# Design review: an antibody Fv against a Caenorhabditis SCP domain-containing protein

The target was an SCP domain-containing protein from Caenorhabditis.

Target sequence: MKLFILLLLLVSTAYNQYPRLPDYRRQRCADETNAYRSHYAKQHSIANMNKLDYNPELEQKLLDKWASIEQCPDTSVKYEDGFVFGLNVKNSKGLIHNLASNAGSMEIACIETTGCEDVPVLSIVMDFG

Starting Fv, numbered sequentially along each chain: VH: EVQLQQSGPELVQPGASVKISCKTSGYTSIFDFIHWVKQSHGKSLEWIGGIYLGSGGTSYKQSFKDKATLTVDKSSSTAYMELNSLTSEDSAVYYCATDGSVYWGQGTLVTVSA VL: DILLTQSPAILSVSPGERVSFSCRASQSVNNNLHWFQQRINGSPRLLIEYASNLKSGIPSRFSGSGSGTDFTLTINSVESEDIADYYCQQGSQLPLTFGSGTKLEIK

Predicted structure:
């Protein structure tokens, strides 16, 4: 337990450049993404669009991905290790469609980044099926 | 660049309602969230609530749940706040602001005549 | 609700002096504390986000520091255009809350 706690603290301090969202922002991110997915599913006759549950444990994947980037990333979608990442989602109509269209996804996490844009923007990770 | 343009000042009678608009322009995302903030004359700022421009999902401070109603018109990217049952305590400047509070509207003065 | 206590209520200084504004939170807000300037008849203007991050276009004489419950905004050499009210705001939990403000005056 003590060693495991120390390892978690070391990992946390290495990634504190982009701190985790407060709980109300986590829920907002999930709710908005689910609202968009629901609209997308209706528009495209998708019968089995899963509702995403927010999983704070997925936030570490975003933090790890972001920490590996030396400069603000371009807005993009990346697929890696069974996950899909929406990076720096600022003008994201096409990118949100790409994230929203995966009916099999069940979980989501989000981080907020500052300093790349005038307003804060979100980066998102979801599992994909 | 995001810009927020609010509707003009309102002089209203006690008991009436008023609807304030906040038209947004510039970058648009499903995560665009508009905050509403009250400032009574000579006083600090008080958060009322906020609304997503995309979904219309809302969040309210408890003390404003029965006073304010937030709505959005997606086609015009305009957020609205309706204040009901106005009293002199509702006289204030009301602001809309982007998430992160980087951009603010110019403010809408509401005066409830005693 | 998280209470933000700003002190003092009024700062009166001469041009060129260094001035500091204090904001204390009733519980930890981590670094989710932001500073605003409001000139007479103006809208609030974001100066500092996340305790210490100076916004683009804000003069470098402004800086922010602190974490947890104790935060400071500093102007290292006050100019006449800095006459304004200054507010802190926390974003760590709902409802969002603002401090009562500190008025900056020039002697």
């Amino acid at each position: 337990m003590k060693l495991f706690i120390l390892l978690l603290l070391l990992v946390s301090t290495a990634y504190n450049q982009y701190p985790r969202l407060p709980d109300y922002r986590r829920q907002r991110c999930a709710d908005e993404t689910n609202a968009y997915r629901s609209h997308y599913a209706k528009q495209h006759s998708i019968a089995n669009m899963n509702k995403l549950d927010y999983n704070p444990e997925l936030e570490q994947k975003l933090l790890d991905k972001w920490a590996s980037i030396e400069q603000c990333p371009d807005t993009s979608v990346k697929y890696e290790d069974g996950f899909v990442f929406g990076l720096n989602v600022k003008n994201s109509k096409g990118l949100i469609h790409n994230l929203a269209s995966n009916a099999g996804s069940m979980e989501i996490a989000c981080i907020e980044t500052t300093g790349c844009e005038d307003v804060p923007v979100l980066s998102i990770v979801m599992d994909f099926g | 660049e995001v810009q927020l343009q609010q509707s003009g000042p309102e002089l209203v009678q006690p008991g009436a309602s008023v609807k304030i608009s906040c038209k947004t322009s510039g970058y648009t995302s499903i995560f665009d969230f508009i905050h509403w903030v009250k400032q009574s004359h000579g006083k600090s700022l008080e958060w009322i609530g906020g609304i997503y421009l995309g979904s219309g999902g809302t969040s309210y401070k408890q003390s404003f749940k029965d006073k304010a109603t937030l709505t959005v018109d997606k086609s015009s990217s305009t957020a609205y706040m309706e204040l009901n049952s106005l009293t002199s305590e509702d006289s204030a400047v009301y602001y809309c602001a982007t998430d992160g509070s980087v951009y603010w509207g110019q403010g809408t003065l509401v005066t409830v005549s005693a | 609700d998280i209470l933000l206590t700003q002190s003092p209520a009024i700062l009166s200084v001469s041009p060129g002096e260094r001035v500091s504004f204090s904001c204390r939170a009733s519980q930890s807000v981590n670094n989710n504390l932001h500073w605003f300037q409001q000139r007479i008849n103006g809208s609030p203007r974001l100066l500092i986000e996340y305790a210490s991050n100076l916004k683009s276009g804000i003069p470098s004489r402004f800086s922010g520091s602190g974490s947890g419950t104790d935060f400071t905004l500093t102007i290292n050499s006050v100019e006449s255009e800095d006459i304004a009210d200054y507010y802190c705001q926390q974003g760590s939990q709902l409802p969002l809350t603002f401090g009562s403000g500190t008025k900056l005056e020039i002697k």

All structures and outcomes described here were computed predictions, not experimental measurements.

## Round 1: heavy I30N/Y52D and light S92E

Heavy Ile30 in CDR-H1 lay against target Tyr36 and Ile96. Heavy Tyr52 in CDR-H2 touched target Arg28 and Glu32, hydrogen-bonding to the arginine, while light Ser92 in CDR-L3 grazed target Pro22 and Tyr24.

The predicted effect of these swaps on affinity was severely detrimental, and the starting design remained the running best. No reliable binding pose emerged, possibly because small polar residues could not replace the packing of an isoleucine and an aromatic ring.

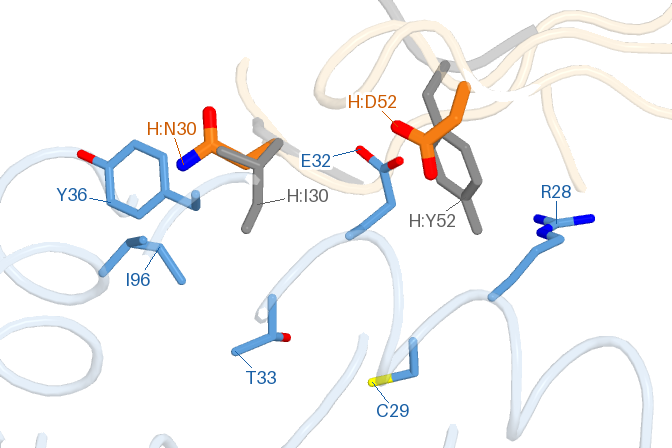
Heavy I30N/Y52D overlaid on the earlier pose, with old side chains gray, new ones orange and target residues, including Arg28, Glu32, Tyr36 and Ile96, blue. Only one of the repeated predictions is pictured each time, with dashes for its possible hydrogen bonds; a bond that most other predictions lack is treated as absent in the text.

## Round 2: heavy T28I/Y52F/G100D

Heavy Tyr52 gave up its hydroxyl beside target Arg28. Heavy Thr28 in CDR-H1 had only brushed target Lys90, as heavy Gly100 in CDR-H3 had target Pro120.

In a word, the prediction was worse, and by a wide margin, so nothing was kept. The model could not place the variant with confidence, leaving no contacts to show which swap was responsible.

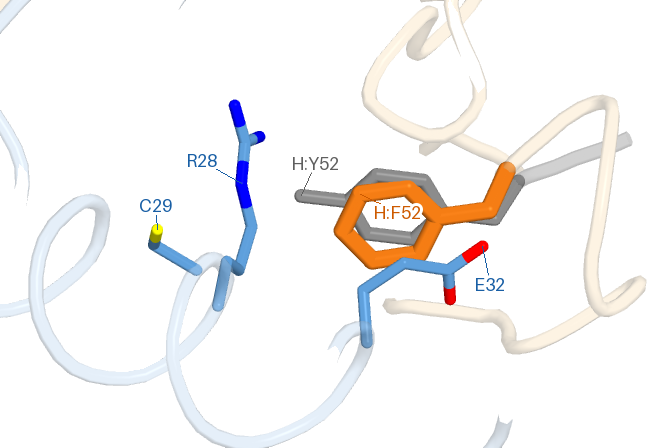
Heavy Y52F beside target Arg28, Cys29 and Glu32.

## Round 3: heavy V102I and light G91Y

Heavy Val102 in CDR-H3 rested on target Val119, and the backbone of light Gly91 in CDR-L3 hydrogen-bonded to target Tyr24.

The model said this pair greatly weakened the interface, and it was dropped. The Fv shifted, putting heavy Ile102 on target Pro120 and light Tyr91 on target Pro22. Despite some new packing elsewhere, heavy Tyr103 lost its hold on target Asp118 and Val119. The added bulk, most of it at light 91, may have forced the move.

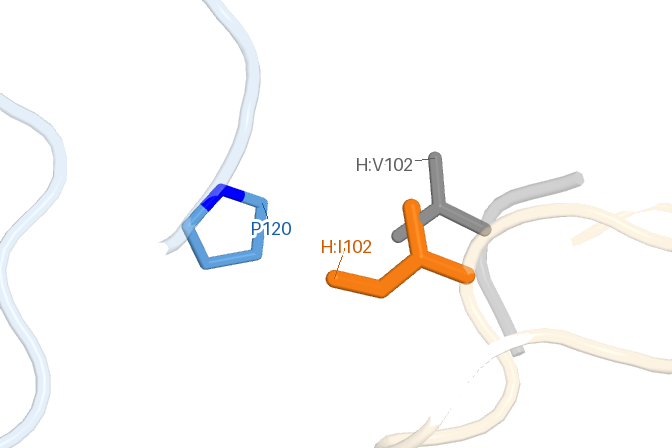
Heavy V102I near target Pro120, with the old binder overlaid on the new pose.

## Round 4: heavy G100D and light Y50P/L94D

Light Tyr50 in CDR-L2 hydrogen-bonded to target Glu112 and touched target Thr114. Light Leu94 in CDR-L3 leaned on target Tyr24, and heavy Gly100 skimmed target Pro120.

For this variant, predicted binding deteriorated sharply, and the running best stood. No dependable pose was found. Proline could not supply the tyrosine's hydrogen bond and may have distorted the loop, though either aspartate could also have hurt.

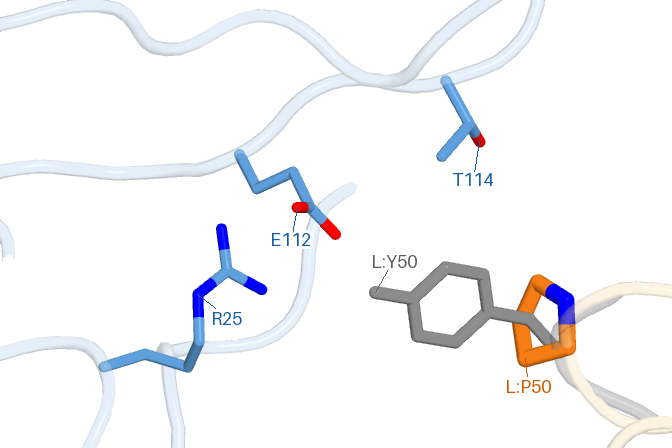
Light Y50P overlaid on the earlier pose, near target Arg25, Glu112 and Thr114.

## Round 5: heavy F31M/Y52K/Y103W

Heavy Phe31 in CDR-H1 nestled among target Cys29, Glu32, Leu122 and Ile124. Heavy Tyr52 covered target Arg28 and Glu32, and heavy Tyr103 in CDR-H3 hydrogen-bonded to target Asp118 while touching target Val119.

Given these swaps, the model expected greatly diminished binding, and none was retained. The pose was uncertain, but a lysine beside target Arg28 plausibly brought repulsion just as the rings at heavy 31 and 52 disappeared.

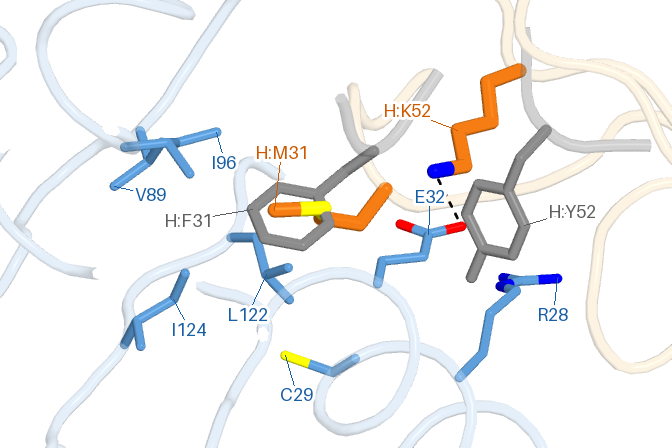
Heavy F31M/Y52K among target Arg28, Glu32, Leu122 and Ile124.

## Round 6: heavy Y27E/Y52R/S55Y

Heavy Tyr27 in CDR-H1 had no stable target contact. In CDR-H2, heavy Tyr52 hydrogen-bonded to target Arg28, and heavy Ser55 to target Glu32.

The computed effect on affinity was strongly detrimental, leaving the running best unchanged. Without a trustworthy pose the cause was unclear, although an arginine facing target Arg28 and crowding at heavy 55 were both candidates.

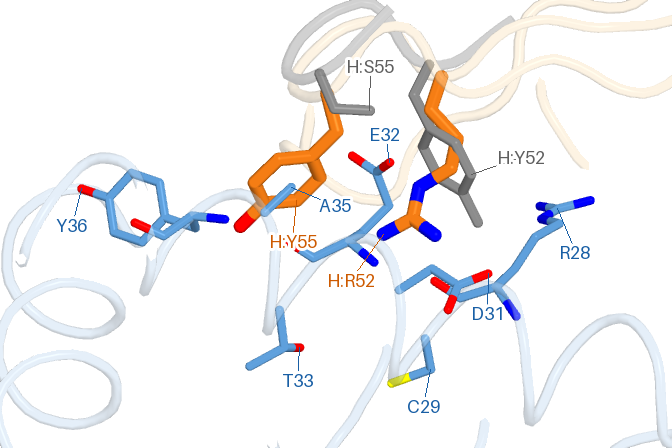
Heavy Y52R/S55Y overlaid on the earlier pose, near target Arg28, Glu32 and Tyr36.

## Round 7: heavy F33Y/Y52F

Heavy Phe33 in CDR-H1 and heavy Tyr52 both pressed against target Arg28. The swaps added a hydroxyl to the first ring and removed it from the second.

Summed up in a word, the prediction was better, and this became the running best. Both rings stayed on target Arg28, though the hydrogen bond from heavy 52 was gone. New ones joined heavy Ser29 to the backbone of target Val89, and the backbone of heavy Ser55 to target Glu32. The ring at heavy 52 apparently mattered more than its hydroxyl, which cast suspicion on the other swaps in round 2.

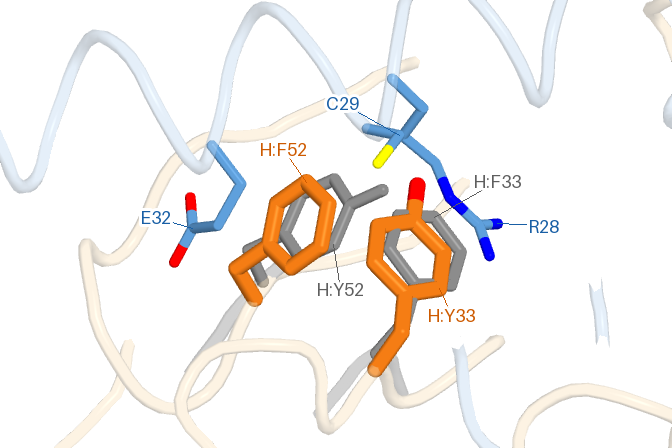
Heavy F33Y/Y52F beside target Arg28, Cys29 and Glu32.

## Round 8: heavy F31K/G100V and light L94H

Heavy Phe31 now touched target Val89 as well as its earlier partners. Heavy Gly100 still grazed target Pro120, and light Leu94 lay on target Tyr24.

According to the model, these swaps weakened the interface drastically, and they were discarded. No convincing pose remained. Burying lysine in a largely nonpolar pocket was probably costly, and valine may not have fitted where glycine had.

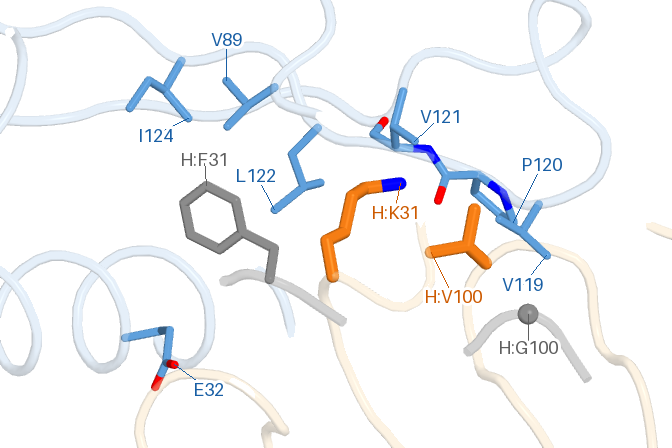
Heavy F31K/G100V overlaid on the earlier pose, near target Val89, Pro120, Leu122 and Ile124.

## Round 9: heavy F31Y/D99E and light N32Y

Heavy Phe31 occupied that same pocket, heavy Asp99 in CDR-H3 formed salt bridges with target Arg25 and Arg28, and light Asn32 in CDR-L1 scarcely reached target Pro22.

For this variant, binding was predicted to improve, making it the running best. Heavy Tyr31 kept the pocket contacts and added a hydrogen bond to target Thr33. Heavy Glu99 kept the salt bridges and also lay along target Arg25. Light Tyr32 reached target Leu21 and Pro22 and hydrogen-bonded to the backbone of target Arg20, although light Gly91 lost its bond to target Tyr24. Each longer side chain seemed to gain useful reach, but their contributions could not be separated.

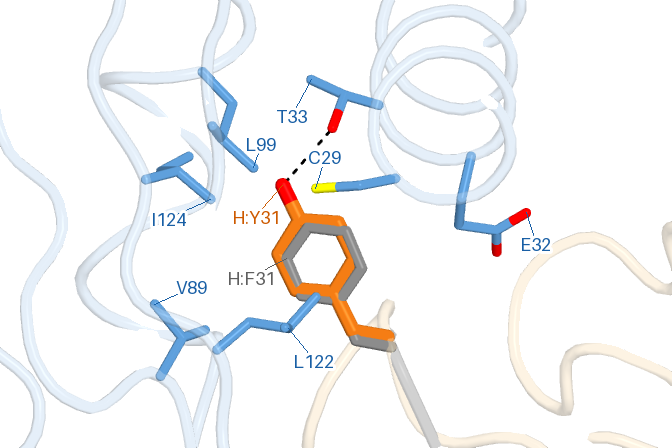
Heavy F31Y among target Thr33, Val89, Leu122 and Ile124.

## Round 10: heavy I30V/Y33K/F52L

Heavy Ile30 touched target Ser92 and hydrogen-bonded to it through its own backbone. The rings of heavy Tyr33 and Phe52 lay against target Arg28.

With these swaps, the model expected much diminished binding, so the round 9 design stayed. The new residues still reached the target, but heavy Lys33 put a positive charge close to target Arg28. The pose moved, and heavy Thr28 and Ser29 lost hydrogen bonds to the target backbone at Val89, Lys90 and Ser92. Repulsion and smaller packing groups may together have unseated CDR-H1.

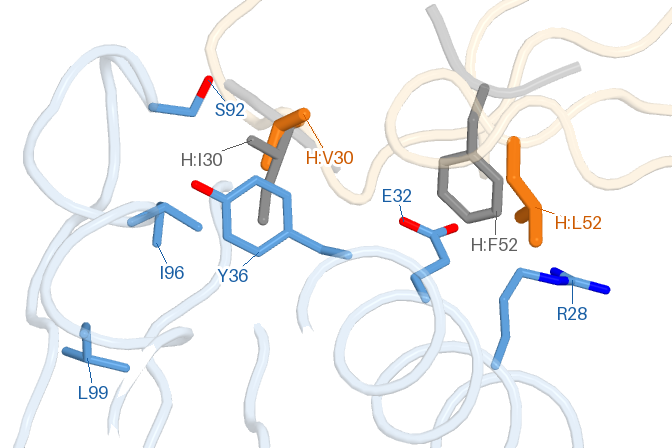
Heavy I30V/F52L near target Arg28, Glu32, Tyr36 and Ser92.

## Round 11: heavy V102K and light E49Y

Heavy Val102 sat against target Val119 and Pro120, while light Glu49, a framework residue, made glancing contact with target Thr114.

Little net effect on affinity was expected, and the pair was not adopted. Heavy Lys102 preserved the packing, formed a salt bridge with target Glu112 and hydrogen-bonded to the backbone of target Pro120. Light Tyr49 covered target Thr114 and Pro120. However, heavy Ser29 let go of target Val89 and Lys90, and heavy Val2 of target Val119, perhaps cancelling the gains.

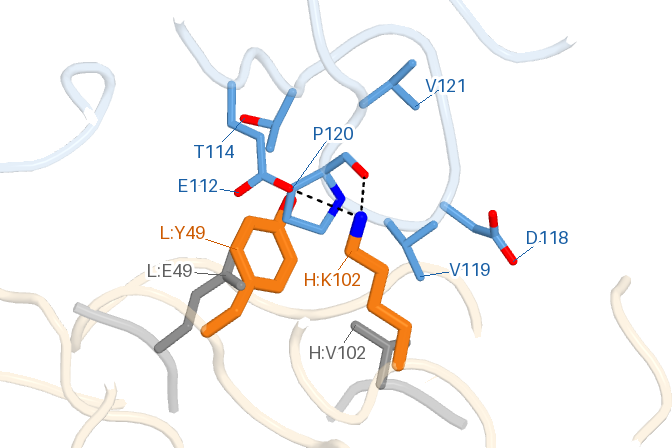
Heavy V102K and light E49Y near target Glu112, Thr114, Val119 and Pro120.

## Round 12: heavy G54F and light N31K/G91S

Heavy Gly54 in CDR-H2 only skirted target Glu32, and light Gly91 target Pro22 and Tyr24. Light Asn31 in CDR-L1 had no lasting target contact.

The one-word prediction was better, and the variant became the running best. Heavy Phe54 settled against target Tyr36 and His39, light Ser91 restored the backbone hydrogen bond to target Tyr24, and light Lys31 found no steady partner. Covering an aromatic patch on the target helix plausibly helped, though no swap was tested alone.

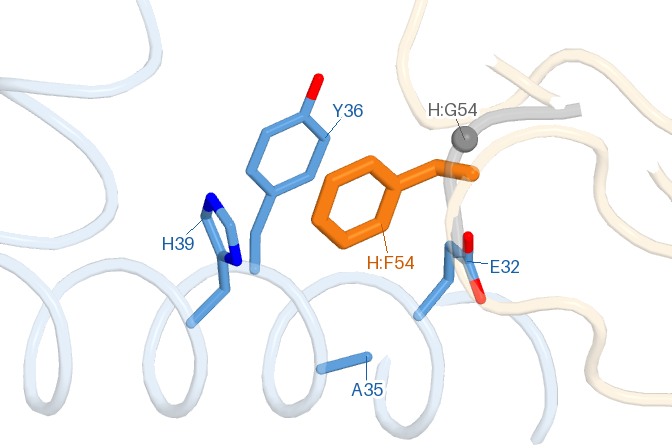
Heavy G54F beside target Glu32, Ala35, Tyr36 and His39.

## Round 13: light S92G/Q93S/L94E

In CDR-L3, light Ser92 and Gln93 brushed target Tyr24, while light Leu94 rested against it.

The model said these swaps left the interface about as strong, and the running best was unchanged. Light Gly92 and Ser93 stayed peripheral. Light Glu94 still touched target Tyr24 and added a salt bridge with target Arg28, a gain possibly offset by the cost of stripping water from the carboxylate.

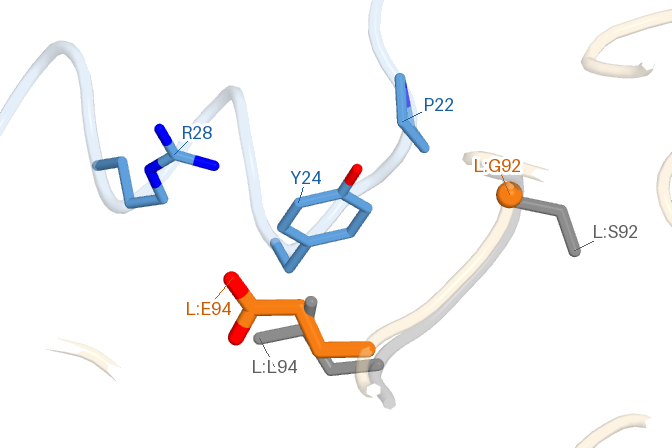
Light S92G/L94E near target Pro22, Tyr24 and Arg28.

## Round 14: heavy Y33F and light Y32T/S56D

Heavy Tyr33 lay on target Arg28. Light Tyr32 touched target Pro19 and Pro22 and hydrogen-bonded to the backbone of target Arg20. Light Ser56 in CDR-L2 held target Asp118 through packing and a backbone hydrogen bond.

For this variant, modelled binding deteriorated, and the swaps were left out. Heavy Phe33 kept its contact, but light Thr32 and Asp56 made no stable ones, and light Lys55 lost its salt bridge with target Asp118. Threonine was probably too short to reach, and aspartate may have been repelled by target Asp118.

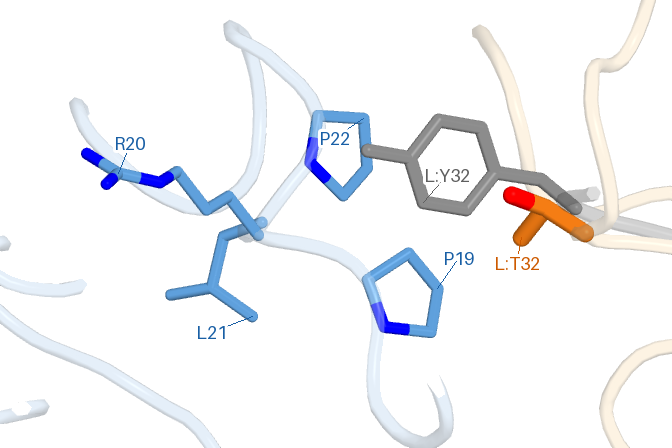
Light Y32T beside target Pro19, Arg20, Leu21 and Pro22.

## Swaps carried forward: heavy F31Y/F33Y/Y52F/G54F/D99E and light N31K/N32Y/G91S

The round 12 design, which included the swaps of rounds 7 and 9, was the best overall. It was predicted to bind far better than the start, with a confidently modelled interface.

Final sequence: VH: EVQLQQSGPELVQPGASVKISCKTSGYTSIYDYIHWVKQSHGKSLEWIGGIFLFSGGTSYKQSFKDKATLTVDKSSSTAYMELNSLTSEDSAVYYCATEGSVYWGQGTLVTVSA VL: DILLTQSPAILSVSPGERVSFSCRASQSVNKYLHWFQQRINGSPRLLIEYASNLKSGIPSRFSGSGSGTDFTLTINSVESEDIADYYCQQSSQLPLTFGSGTKLEIK

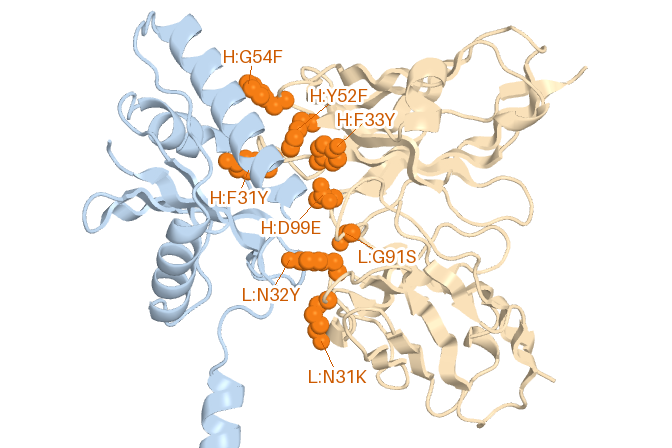
The whole final complex, with the target pale blue, the binder pale orange and side chains that differ from the start as orange spheres.

On the heavy chain, the predictions favored aromatic rings along the target helix: Tyr31 between target Val89, Leu122 and Ile124 with its hydroxyl on target Thr33, Tyr33 and Phe52 on target Arg28, and Phe54 on target Tyr36 and His39. An acidic residue at heavy 99 complemented target Arg25 and Arg28, with heavy Ser29, Ile30 and Ser55 adding hydrogen bonds nearby.

On the light chain, they favored tyrosines at 32 and 50 against the target loop from Tyr18 to Pro22, a small residue at 91 beside target Tyr24, and light Lys55 and Ser56 at target Asp118. Light 92 to 94, light 49 and heavy 102 tolerated some changes, but extra salt bridges brought no net predicted gain.

Because swaps always came in groups, the warnings remained inferences. The predictions favored avoiding positive charge at heavy 31, 33 and 52, loss of the interface rings, replacement of heavy Gly100, bulk at light 91, and an acidic residue at light 56.